# Editing a minibinder against a Mycobacteriales DUF4158 protein

The target was a DUF4158 domain-containing protein from Mycobacteriales, and the sequence used may represent just one of its domains.

Target sequence: MRELDQDELIDRWTLIGKEPELVATKRGAAKIGFALMLRFYTEKGRFPRGRSEIHDDAVEYVARQIGVDRTEIAFYDLPAAQARLTEPRSARRWAFVSAASPTPRL

The site was a mostly helical surface near the target's N-terminus, mixing charged side chains with small nonpolar patches. The starting binder had 86 residues and four helices.

Starting binder: MTLFDKFMKKFNKYFYLYQERDENPEKKEEYEKRIEKLKKELREMAKEFDEEDFERYERTKEFYSDSPNQRSMKRSLEEIIEEALQ

Binder helix 1 lay along the target stretch from Q6 to G17 and also reached target Y61 and R64. Helix 2 met target Q6 and D7, helix 3 covered target P20, E21 and A24, and the start of helix 4 sat against target R64 to G67.

All structures and binding effects here came from computation, not experiment. Each variant was built on and compared with the template, meaning the best design up to that point. All edits were to the binder.

## T2S

T2S was predicted to be neutral, and the template was kept. Neither threonine nor the smaller serine made lasting contact with the target from this N-terminal loop position. The salt bridge between binder R59 and target E21 dropped out of the model at no evident cost.

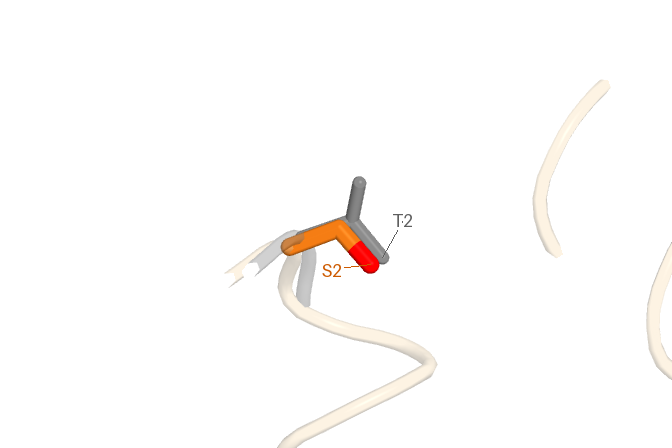
T2S is shown with no target residue near enough to draw; close-ups colour the old side chain gray, the new one orange and target residues blue. Each close-up shows one of several predicted models, with close polar atoms joined by dashes; a bond that most other predictions lack is treated as absent in the text.

## Q19R, N69E and E82K

With Q19R, N69E and E82K, predicted binding was weaker, so the template stayed. Binder Q19 in helix 1 had hydrogen-bonded to target R64, and binder N69 in helix 4 to that residue's backbone. Both replacements merely rested against R64, while position 82 remained clear of the target.

Binder Q70 picked up a bond to the R64 backbone, but binder Y16, Y31 and D66 lost their respective contacts with target I10, Q6 and K31. The net loss of polar pairings may explain the decline.

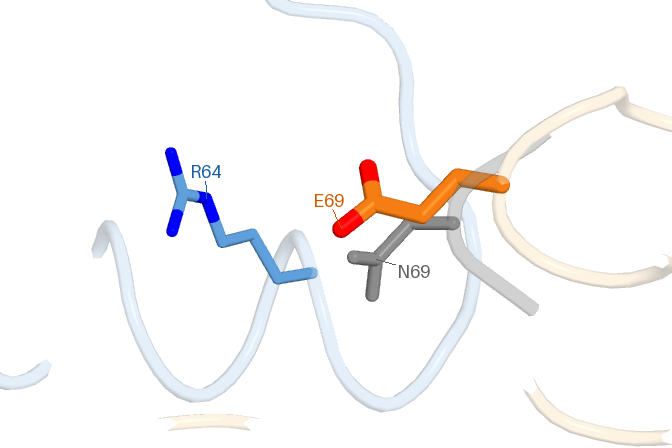
N69E is shown beside target R64.

## Y16A, E20L and Y31N

The variant carrying Y16A, E20L and Y31N scored far below the template and could not be placed reliably on the target. Binder Y16 in helix 1 had nestled among target Q6, L9, I10 and Y61, a largely nonpolar patch that alanine is too small to cover. Binder Y31 in helix 2 had hydrogen-bonded to target Q6, whereas binder E20 had only grazed target Q6 and R64. Losing the ring at position 16 was a plausible cause, although the edits were not separated.

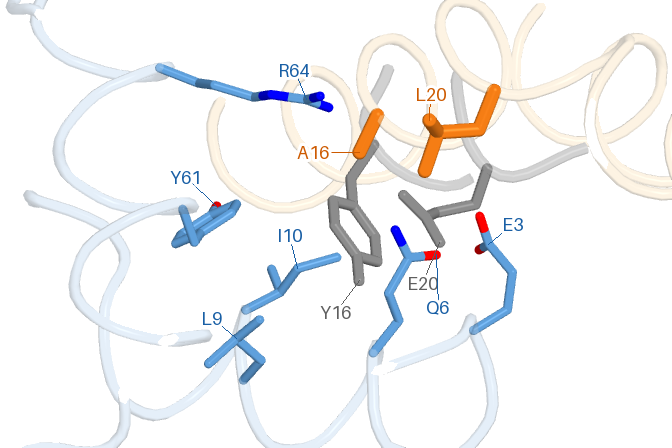
Y16A and E20L are shown with target E3, Q6, L9, I10, Y61 and R64.

## Q19D, E20A and N24Y

Together, Q19D, E20A and N24Y were expected to hurt binding and were dropped. Binder D19 replaced the hydrogen bond to target R64 with a salt bridge, A20 only brushed R64, and loop position 24 stayed off the target.

Elsewhere, binder N12 gained contact with target Q65, but binder E23 came close to the similarly charged target E60. Binder D66, S67 and N69 also let go of target K31, G67 and R64, respectively. These changes appeared to outweigh the new charge pair.

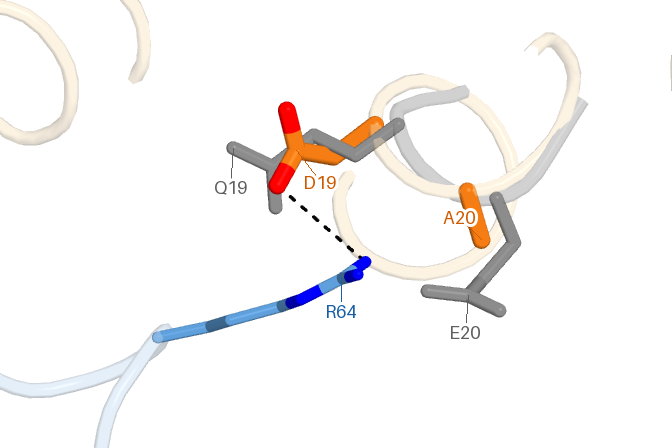
Q19D and E20A are shown near target R64, with the old binder overlaid on the new pose.

## K13E

K13E alone was predicted to be strongly deleterious, leaving no dependable binding pose. Binder K13 in helix 1 had formed a salt bridge with target D7 and leaned against target I10. Lysine suits such a spot because its long hydrocarbon stem can cover a nonpolar neighbour while its tip pairs with an acid. Glutamate probably turned the attraction to D7 into repulsion.

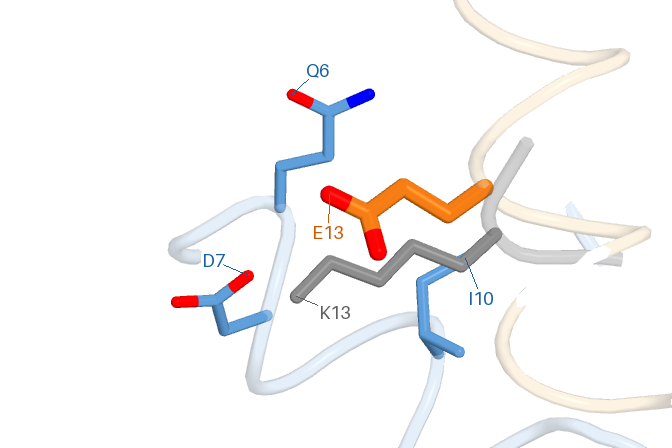
K13E is shown with target Q6, D7 and I10.

## S67T

S67T was expected to give a weaker binder and was not retained. In the loop before helix 4, both serine and threonine lay against target G67, so the contacts did not explain the difference. The branched threonine may have fitted this turn less comfortably.

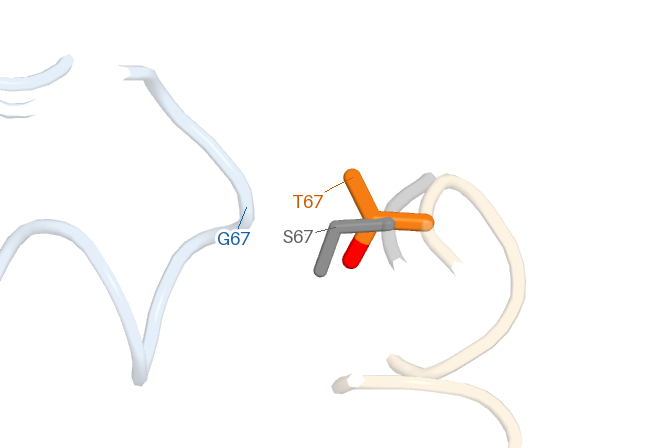
S67T is shown next to target G67.

## Q19R, E20K and N69E

The combination of Q19R, E20K and N69E scored above the template and replaced it. Binder R19 gave up glutamine's hydrogen bond to target R64 and formed a salt bridge with target E60, while still lying against the like-charged R64. Binder E69 exchanged asparagine's backbone bond for a salt bridge with R64. Binder K20 only skimmed target Q6, and binder K9 came near the positive target R39.

Q19R and N69E had been predicted to hurt when accompanied by E82K, and had formed neither bridge then. Their value therefore seemed to depend on context, with E20K possibly helping the charges pair up.

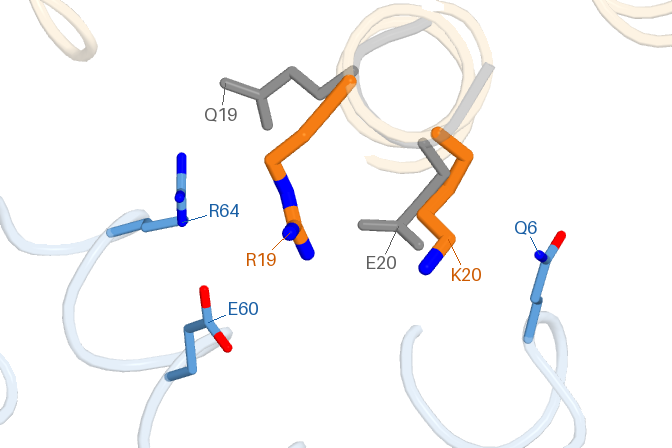
Q19R and E20K are shown with target Q6, E60 and R64.

## K20H

Predicted binding was much weaker with K20H, and the variant had no trustworthy placement on the target. Binder K20 had made only glancing contact with target Q6, too little to account for so large an effect. Histidine is shorter and mostly uncharged, so lysine's reach or charge may have mattered indirectly.

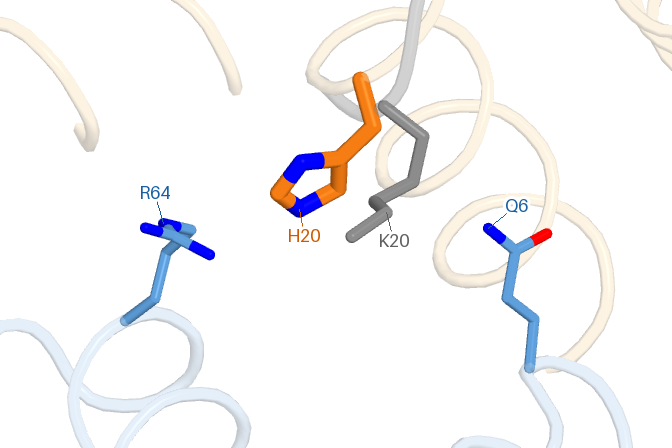
K20H is shown with target Q6 and R64.

## K20L

K20L scored below the template, which again kept its lysine. Leucine sat more fully against target Q6, and binder R56 and Q70 gained hydrogen bonds to the backbone of target G17 and R64, respectively. However, binder K9 moved away from target D11 and R39, and binder D66 lost its salt bridge with target K31. Closer contact at position 20 apparently did not compensate for removing the lysine.

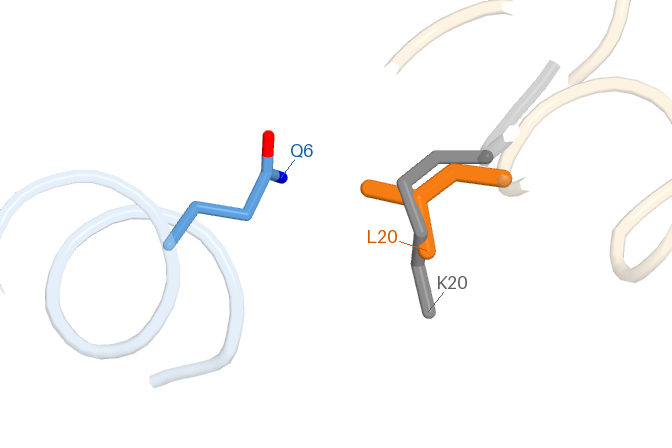
K20L is shown beside target Q6.

## K13E, Y16E and E52I

K13E, Y16E and E52I were jointly predicted to be highly deleterious, and no convincing complex emerged. The first two edits put acids where binder K13 had paired with target D7 and binder Y16 had covered the nonpolar patch around target L9 and Y61. Binder E52 in helix 3 had not engaged the target. Since K13E had been enough to unsettle the pose on its own, this variant said little about the other edits.

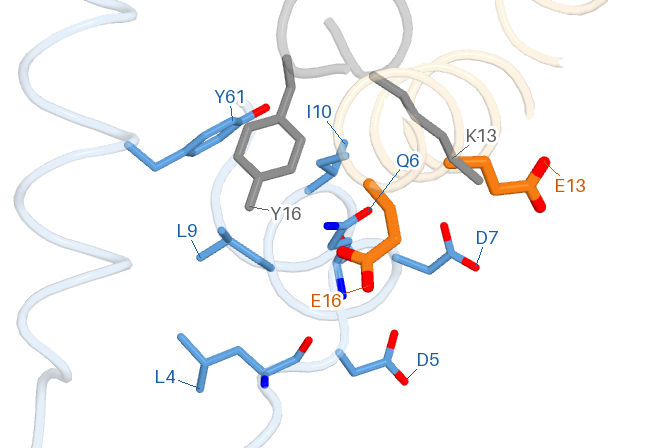
Y16E and K13E are shown with target L4, D5, Q6, D7, L9, I10 and Y61, with the variant overlaid on the earlier design's pose.

## K20N, F63M and Y64W

The variant with K20N, F63M and Y64W was expected to be a much weaker binder and was set aside. Binder F63 in helix 3 had spread across target P20, E21 and A24, but methionine reached only E21. Binder N20 grazed target R64 instead of Q6, and loop position 64 stayed out of contact.

Binder R34 gained a salt bridge with target D7, while binder D5 left target I16 and binder K9 lost a bond to the target D11 backbone. Removing either the broad ring or K20 could have contributed.

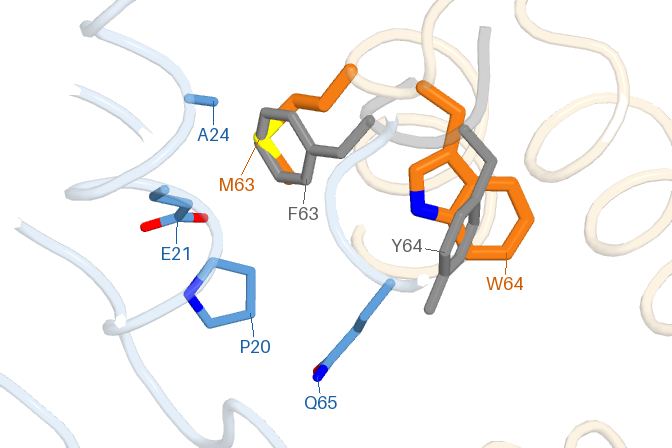
F63M and Y64W are shown with target P20, E21, A24 and Q65.

## L77M

L77M was predicted to be beneficial and was carried into the template. Neither side chain at this helix 4 position made sustained contact with the target, so the interface offered no explanation. The more flexible methionine may have eased packing within the binder.

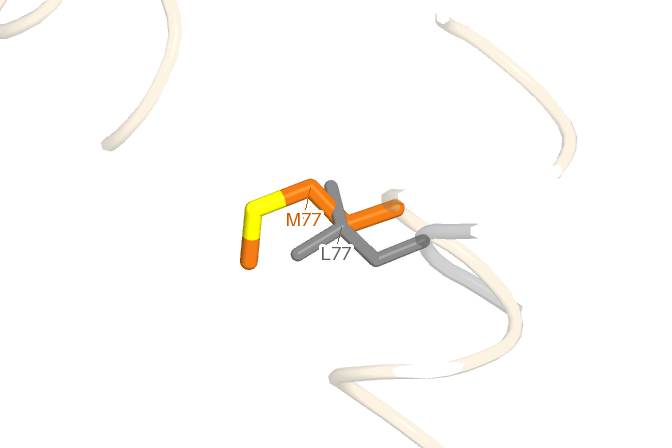
L77M is shown with no target residue close enough to draw.

## Y18K, D53L and S76F

Predicted binding was stronger with Y18K, D53L and S76F, and this variant became the template. These positions, in helices 1, 3 and 4, had no persistent target contact before or after editing, yet the pose shifted.

Binder F4 now met target P20, binder N12 reached target Q65, and binder R56 hydrogen-bonded to the target G17 backbone. Binder M1 left target I16, while binder K9 lost both its bond to the target D11 backbone and its unfavourable proximity to target R39. The edits may have helped by reseating the helices, though none could be credited individually.

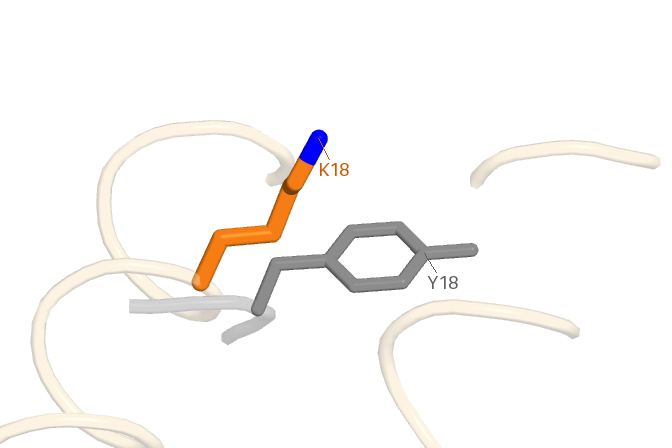
Y18K is shown with no target residue within drawing range.

## L17I, R34K and R59Q

L17I, R34K and R59Q were expected to hurt binding, leaving the template unchanged. Position 17 in helix 1 only brushed target Q6 with either side chain. Binder R34 in helix 2 had hydrogen-bonded to Q6, and binder R59 in helix 3 had formed a salt bridge with target E21; their replacements made only faint contact.

Binder Y31 and R56 also lost their respective links to target Q6 and E21, and binder F4 left target P20. New contacts from binder F63, D66 and S67 seemingly could not offset the loosening at Q6 and E21.

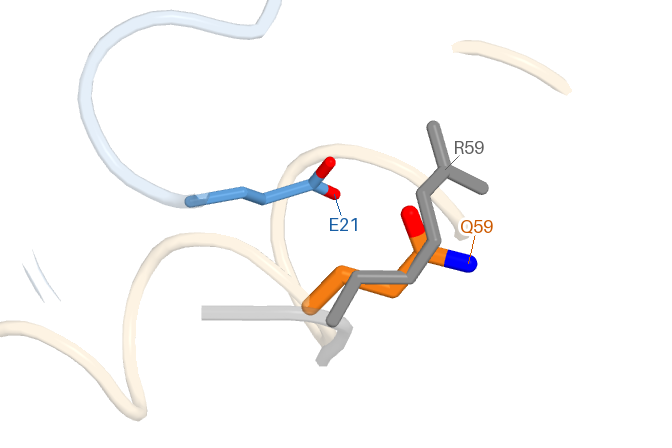
R59Q is shown near target E21, with the old binder overlaid on the new pose.

## N12D, Y16F and Q70E

With N12D, Y16F and Q70E, the design scored far below the template and its pose became uncertain. Binder N12 had rested against target T14 and Q65, and binder Y16 against target Q6, L9 and Y61. Binder Q70 had lain beside target G67 and hydrogen-bonded to the target R64 backbone.

Swapping amides for acids removes hydrogen-bond donors and adds charges that are costly to bury. Phenylalanine kept the ring but lacked the hydroxyl. Any of these changes could have been responsible.

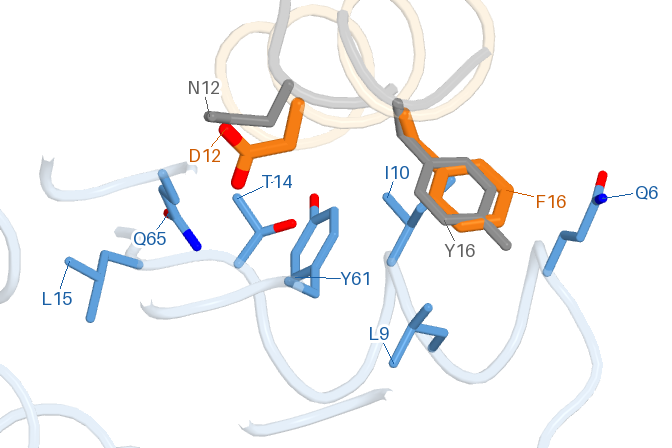
N12D and Y16F are shown with target Q6, L9, I10, T14, L15, Y61 and Q65, with the variant overlaid on the earlier design's pose.

## R56K, F63I and E69K

R56K, F63I and E69K gave much weaker predicted binding and were discarded. Binder R56 in helix 3 had engaged both the target G17 backbone and target E21, whereas lysine held neither. Binder F63, by then lying over target A24, T25 and R27, gave way to an isoleucine that touched target P20 and I66 instead.

E69K replaced the salt bridge to target R64 with a pairing of like charges. Binder F4 and T60 also lost contacts along the target's P20 to A24 stretch. The decline may have reflected several of these losses together.

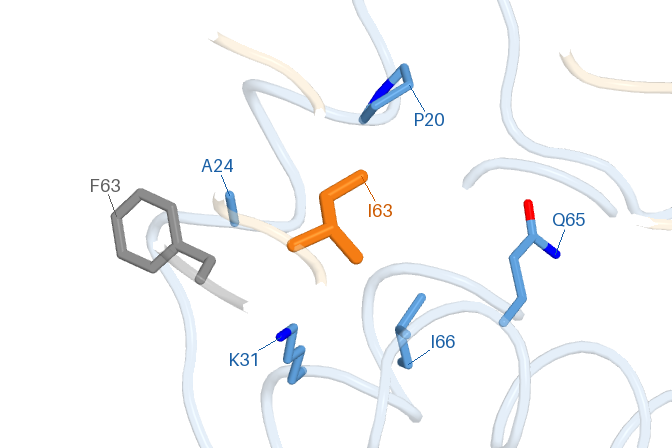
F63I is shown with target P20, A24, K31, Q65 and I66, with the old binder overlaid on the new pose.

## The final design

The best design overall carried Y18K, Q19R, E20K, D53L, N69E, S76F and L77M. It scored far above the starting binder, and its interface was modelled with confidence.

Final binder: MTLFDKFMKKFNKYFYLKRKRDENPEKKEEYEKRIEKLKKELREMAKEFDEELFERYERTKEFYSDSPEQRSMKRFMEEIIEEALQ

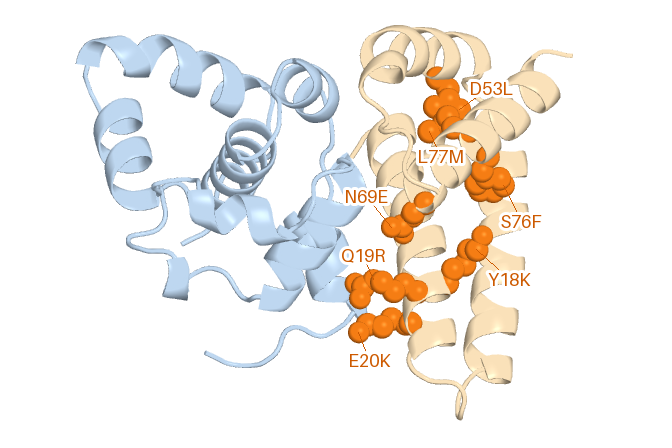
The final complex is shown with the target in pale blue, the binder in pale orange and side chains that differ from the start as orange spheres.

## What the predictions favour at this site

Along helix 1, the predictions favoured long, positive side chains facing the target's acids: binder K13 at target D7 and binder K9 at target D11. An acid at position 13 was the clearest thing to avoid. Binder Y16 covered target Q6, L9 and Y61, and every variant replacing it lost a reliable pose, although it was never edited alone. Binder Y31 and R34 supplied hydrogen bonds to target Q6.

On helix 3, the better models kept arginines at binder positions 56 and 59 for target E21, and an aromatic ring at 63 over target A24. Binder F4 against target P20 and binder D5 at the target G17 backbone completed that side.

Around target R64, the favoured arrangement was an acid at binder position 69, a neutral amide at 70, and R19 accompanied by K20. Lysine at 20 was preferred to histidine or leucine, and serine at 67 to threonine. The evidence against lysine at 69 and acids at 12 or 70 came only from combined edits. Away from the interface, the predictions favoured M77 and, as a group, K18, L53 and F76.